# Designing a minibinder for a PepSY domain, one replacement at a time

The target is a PepSY domain-containing protein from the bacterium Nitratireductor, possibly one domain of a longer protein. The binder is a 90-residue minibinder. Nothing here was tested at the bench: the structures and the rankings both come from computation, so every contact and outcome below is a prediction.

Target sequence: MLRKAFSTSHLALLAMALPAIAQSTDPAWLDQVAQEIAAAEQCEVGYFIKVREYELGGRRVYEARVQCVDGRQFDASRAEPDPTFSFAACEVRVC

Starting design: GSKEEFYIFGRDKNGNPYLEIKADDEGYIVVKVKNEKYKELAKKVVEKVAEEYGAYPELGEELEVYSKYSPEEVAIRIQEEVYKEVEKEN

Predicted structure:
Amino acid sequence: MLRKAFSTSHLALLAMALPAIAQSTDPAWLDQVAQEIAAAEQCEVGYFIKVREYELGGRRVYEARVQCVDGRQFDASRAEPDPTFSFAACEVRVC
Amino acid sequence: GSKEEFYIFGRDKNGNPYLEIKADDEGYIVVKVKNEKYKELAKKVVEKVAEEYGAYPELGEELEVYSKYSPEEVAIRIQEEVYKEVEKEN
């Protein structure tokens, strides 16, 4: 009996290897977000959502929405060469 | 509207990852459990949220969900529900 999914699994594995390896691992820069938001907003991070990293106009951009333990949310962003994150509070109706 | 994907990362209070969710705008969601003590919790949450949204779970070695119309909301709800239980233990 011949296996039929041979080519499908091969292609899926290759596609995931290229973009996923670079972007899917829990990124270390989230540690910086956690440290800075604790100092700036007294937010203890519960989890990170909509985490993205990309190039814009030759600059590396880091974005995450932060869910705080106390229920607040913030949009965190940093664009190189800026060394630190900016935080904007998310109101329920705005975000 | 192009092919977009996003990630959700759950870390415990010690900073150790316990959950990673990848979702794309085509409706595919992959839930990766990073701390084995939460594997059964994550399975239950995926089933519960998938039923709530009419999404299609596949709970094999990887926890997968297909939601054609609500992949972002499903992914966020899975993280939120897991977080509620993780927080009780911490």

The site on the target combines a strand running through G46, Y47, F48 and I49, the loop residues K50 and V51 that follow it, a second loop from S24 to P27, and the start of a helix at L30 and D31. It offers greasy patches, backbone groups open to strand pairing, and charges of both signs: acidic D26 and D31, basic K50 and R52.

The starting binder meets this site with two elements. Its first strand, including F6 to R11, pairs with the target's strand. Its second helix places E72, Q79 and Y83 near the target's K50, Y47 and G46. Each step below is compared with the working design, the best one so far, which changes only when a variant ranks better.

## Step 1: F9H/E72D

This pair of replacements touched the first strand and the second helix. It ranked worse, so the working design stayed as it was. The binder's F9 had packed against the target's T25, D26, P27, L30 and V51, while its backbone bonded with F48. E72 had formed a salt bridge with K50. Neither new residue was placed reliably by the model. Histidine is more polar than phenylalanine, which may suit this largely greasy pocket less well, but the two changes cannot be separated.

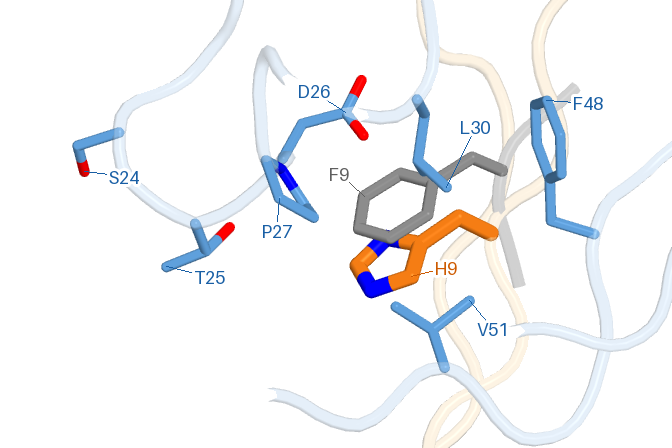
F9H, with the old side chain in gray, the new one in orange and the target's residues, including D26, L30 and V51, in blue. These views use one predicted model apiece and draw its polar contacts as dashes; a bond that most other predictions lack is treated as absent in the text.

## Step 2: R11P

Here the arginine near the end of the binder's first strand became proline. The variant scored far below the working design and was dropped. R11 had made salt bridges with the target's D26 and D31, bonded through its side chain to the backbone of P27, and packed against L30. Proline's position could not be trusted, but it has no charge with which to answer two acids, a likely part of the loss.

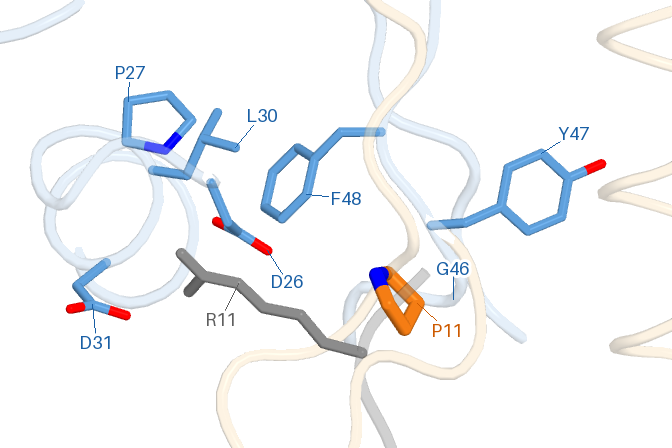
R11P laid onto the earlier design's pose, with the target's D26, D31 and L30 among the residues drawn.

## Step 3: E20L/Y83D

One replacement fell on the binder's second strand, the other on its second helix. Together they ranked far worse, and the working design was kept. E20 had made only light contact with the target's S24, T25 and D26, whereas Y83 had packed against G46 and Y47. Neither replacement had a dependable pose. Aspartate is small and charged, so it probably cannot replace tyrosine's packing, though E20L may have contributed too.

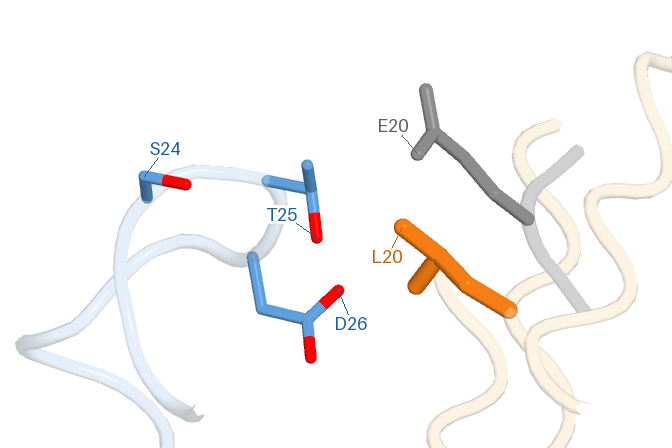
E20L beside the target's S24, T25 and D26.

## Step 4: E62D/Q79F

These replacements changed a loop residue and a helix residue of the binder. The result ranked worse and was not carried forward. E62 had no lasting contact with the target; Q79 had packed against Y47. The model could not settle where either new side chain sits. A phenylalanine near a tyrosine might sound attractive, and the contacts do not explain why the pair lost ground.

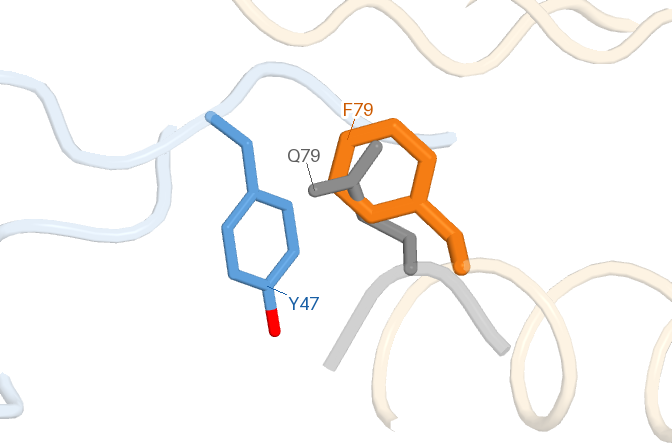
Q79F beside the target's Y47.

## Step 5: F9L

This step returned to position 9 of the binder, with leucine alone. It scored below the working design, which remained in place. The original F9 had reached across the target's T25, D26, P27, L30 and V51. Leucine is greasy too, but smaller and without an aromatic ring, so it may fill the space less completely. Its pose was uncertain, so which contacts survived is unknown.

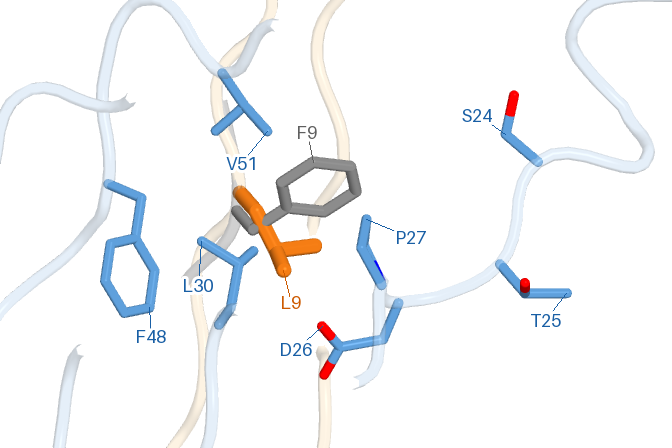
F9L among the target's T25, P27, L30 and V51.

## Step 6: Y7F/P17A

Y7 lies on the binder's first strand and P17 in a loop. Replacing both left the ranking about level, so the working design did not change. The backbone at position 7 kept its bonds with the target's K50 and V51, and position 17 still only grazed D26. Phenylalanine is tyrosine without the hydroxyl, so that group probably contributed little here.

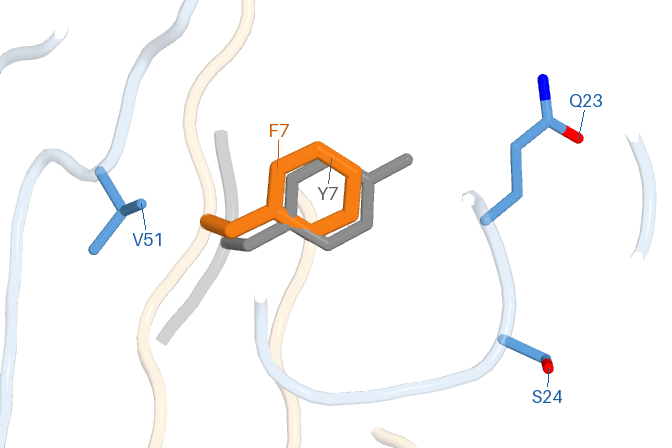
Y7F near the target's S24 and V51.

## Step 7: Y83L

Leucine replaced the tyrosine on the binder's second helix, with no other change. The variant ranked far worse and was set aside. Y83 had packed against the target's G46 and Y47; leucine had no reliable placement. Since leucine is also greasy, the drop suggests that this spot needs the breadth of an aromatic ring, not just an oily side chain.

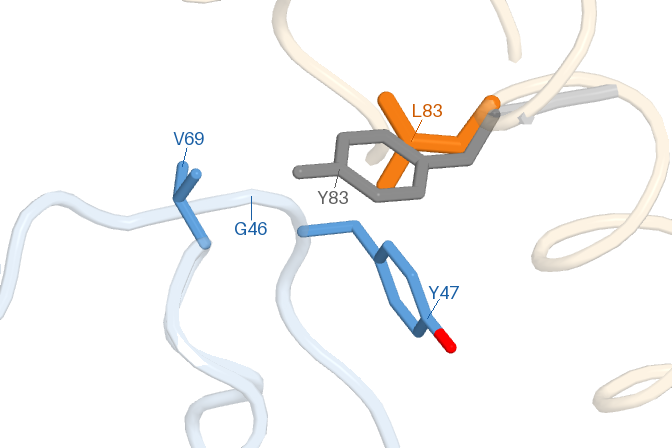
Y83L laid onto the earlier design's pose, with the target's G46, Y47 and V69.

## Step 8: F9I

Isoleucine was the next residue tried at position 9 of the binder. It ranked worse, leaving the working design unchanged. This time the pose was clear: the backbone bond with the target's F48 held, as did packing against L30 and V51, but contact with T25, D26 and P27 disappeared. The binder's E20 picked up packing against T25. Isoleucine's smaller side chain probably covers too little of the pocket.

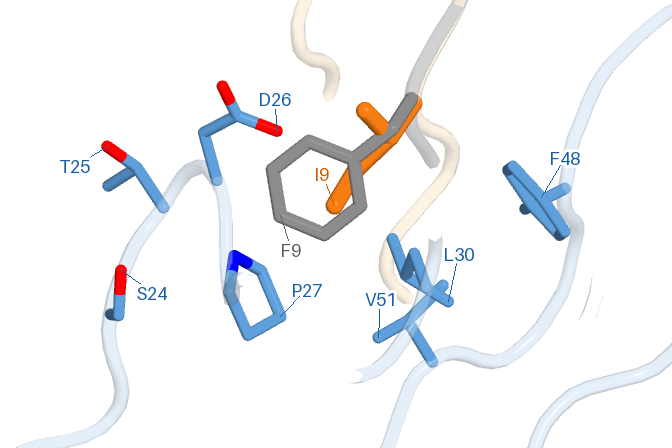
F9I among the target's D26, P27, L30 and V51.

## Step 9: Y7V

Valine took the place of tyrosine on the binder's first strand. The change scored below the working design and was discarded. Strand pairing with the target's K50 and V51 survived, and the binder's F6 gained packing against I49. The salt bridge between the binder's E72 and K50 vanished. That loss may have counted against the variant, but the contacts alone do not settle the matter.

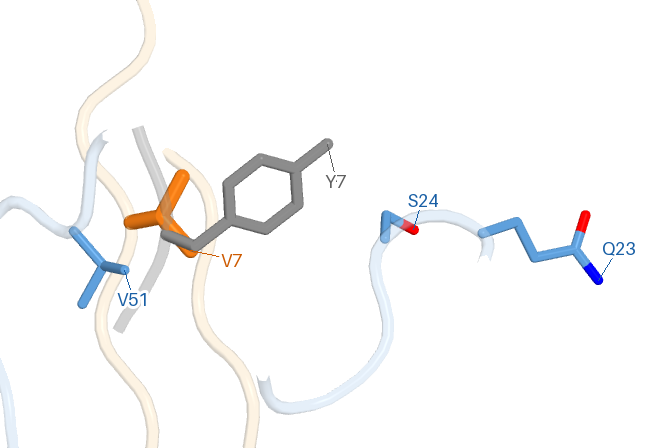
Y7V near the target's S24 and V51.

## Step 10: F9Y

Tyrosine now replaced phenylalanine at position 9 of the binder. It ranked better, and F9Y became part of the working design. The side chain still packed against the target's D26, P27, L30 and V51, and the backbone bond with F48 remained; only the packing on T25 dropped out. Tyrosine keeps the large ring and adds a polar hydroxyl, which may suit a pocket that is part greasy and part polar. No new contact accounts for the gain.

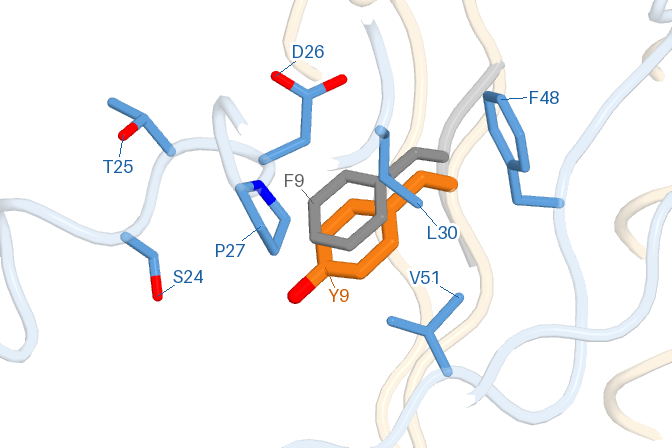
F9Y among the target's D26, P27, L30 and V51.

## Step 11: Y7K/Y83F

These two replacements were made on top of F9Y, one on the binder's first strand and one on its second helix. The pair ranked far better, and both were carried forward. K7 kept the backbone pairing with the target's K50 and V51, while its side chain added a hydrogen bond to V51's backbone and packing against V51. F83 held on to G46 and Y47 and also reached V69.

Elsewhere on the binder, F6 gained packing on I49, R11 a backbone bond with G46, and P17 packing on D26. E72 lost its salt bridge with K50. The added contacts at both positions fit the improvement, but nothing shows how to divide the credit.

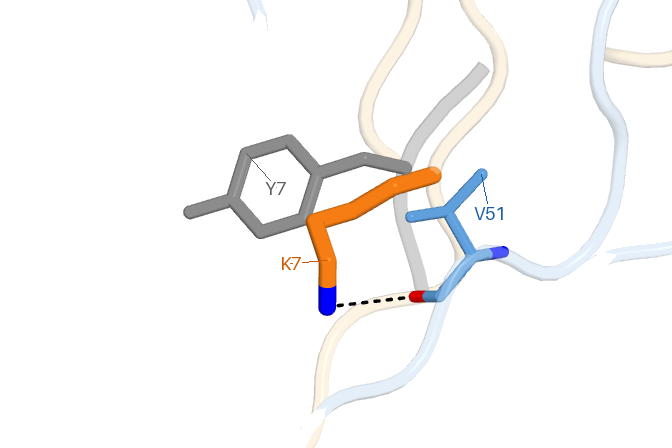
Y7K beside the target's V51.

## Step 12: E4T/Y9R

Both replacements were on the binder, one in the loop before the first strand and one at position 9. They ranked far worse, and the working design stood. E4 had formed a salt bridge with the target's R52, which threonine, being uncharged, cannot do. Y9 had packed on D26, P27, L30 and V51. Neither new side chain was confidently placed, and the damage cannot be assigned to one of them.

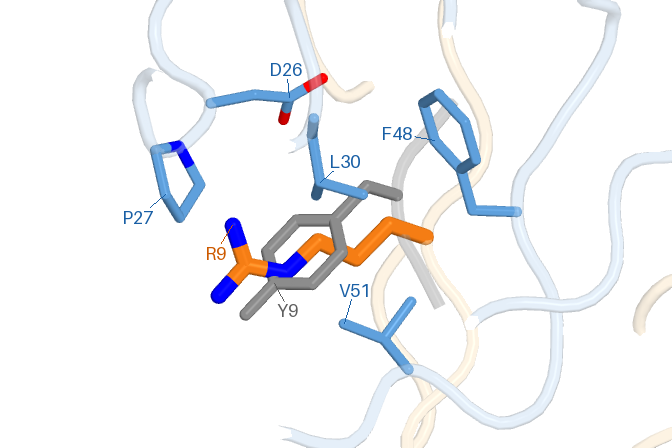
Y9R near the target's D26, P27, L30 and V51.

## Step 13: K13R

Arginine replaced lysine in a loop of the binder. The ranking came out about the same, so the replacement was not adopted. K13 had only brushed the target's E44, while R13 formed a salt bridge with it and packed against E44 and V69. More contacts did not mean a better rank; an exposed salt bridge can cost nearly as much in lost water contacts as it returns.

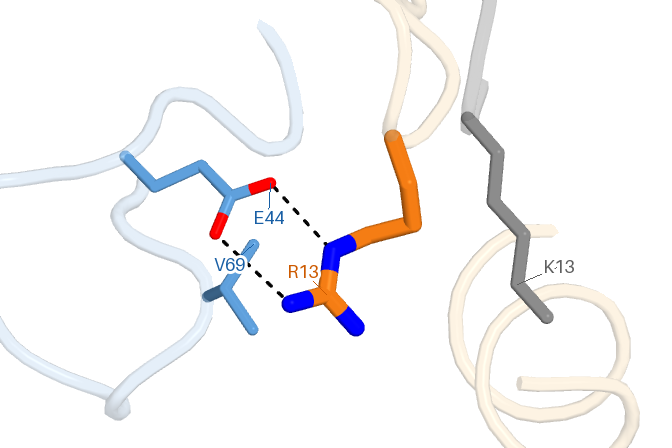
K13R beside the target's E44 and V69.

## Step 14: F6W/K7A

Two neighbors on the binder's first strand changed together. The variant scored far below the working design and was rejected. W6 kept its packing on the target's K50 but lost I49. A7 preserved the backbone pairing with K50 and V51, yet alanine is too short to supply lysine's side-chain bond and packing at V51. The binder's E72 regained its salt bridge with K50, while E87 lost contact with V69. The separate effects remain unknown.

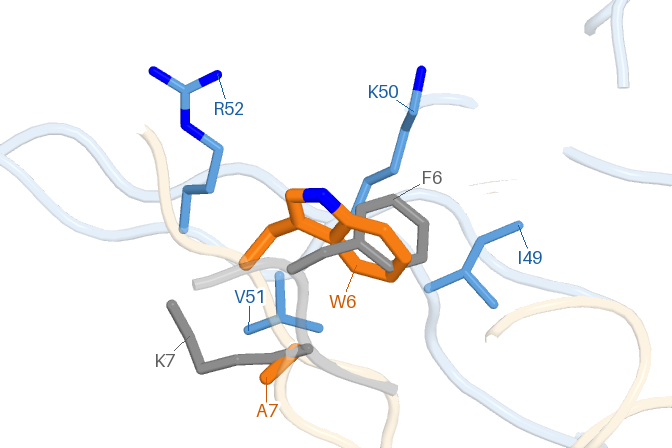
F6W and K7A near the target's I49, K50 and V51.

## Step 15: R11K/K34V

This step altered the binder's first strand and a loop. It ranked worse, and neither replacement was kept. K11 retained the salt bridges with the target's D26 and D31 and the packing on F48, but the backbone bond with G46 was gone. V34 could not continue K34's salt bridge with D26, a plausible cost given valine's lack of charge.

Around them, the binder's P17 shifted its packing from D26 to S24, K22 bonded with T25, K32 bonded with Q23's backbone, and E87 lost V69. These new contacts did not rescue the rank.

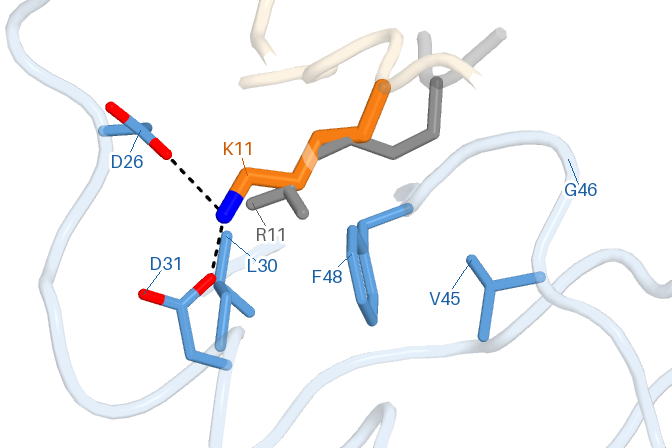
R11K near the target's D26, D31, G46 and F48.

## Step 16: F6R

Arginine replaced phenylalanine on the binder's first strand. It ranked far worse, so the working design was retained. F6 had packed against the target's I49 and K50; R6 held no lasting contact. K7 also lost its side-chain bond and packing at V51. K34 gained packing on S24, and E20 no longer sat near the like-charged D26, but neither change offset the loss. A positive side chain is probably a poor match beside K50.

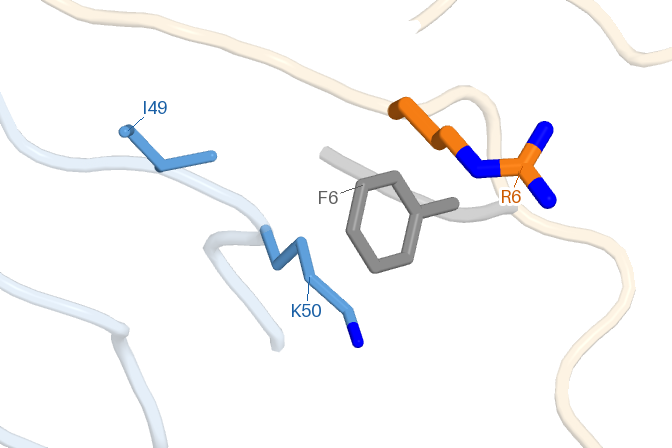
F6R beside the target's I49 and K50.

## The best design and what it teaches

The best design overall is the one reached at step 11. It carries F9Y, Y7K and Y83F, and ranks far better than the start, with a confidently predicted interface.

Final design: GSKEEFKIYGRDKNGNPYLEIKADDEGYIVVKVKNEKYKELAKKVVEKVAEEYGAYPELGEELEVYSKYSPEEVAIRIQEEVFKEVEKEN

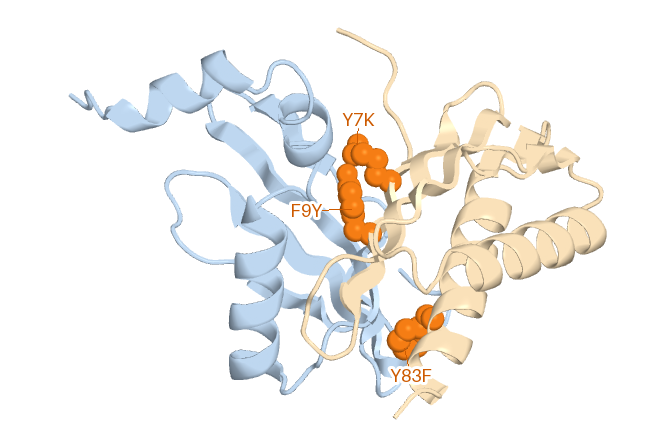
The whole complex, with the target in pale blue, the binder in pale orange and the side chains that differ from the start as orange spheres.

For this target, the predictions favor a binder strand that pairs with G46 to V51, supported by a helix over G46, Y47 and V69. Backbone pairing alone is not enough: it survived in several variants that ranked lower.

Position 9 favors a large aromatic, with tyrosine above phenylalanine, and both leucine and isoleucine falling short. Histidine and arginine also did poorly there, though each arrived with another change. Position 83 favors an aromatic ring too. Leucine alone was costly, while phenylalanine belonged to the strongest pair.

At position 7, lysine looks promising because its side chain can engage V51, but its benefit was never isolated from Y83F. Position 6 favors phenylalanine against I49 and K50; arginine is best avoided, and tryptophan remains unresolved because it came with K7A.

Near D26 and D31, positive charge is the sensible choice. Arginine at position 11 is favored over proline, while the case against lysine there is clouded by K34V. Keeping K34 near D26 and E4 near R52 is reasonable, though neither was tested alone. The E72 salt bridge with K50 seems dispensable, since the best design lacks it. As K13R showed, an extra contact is not in itself a reason to expect a better binder.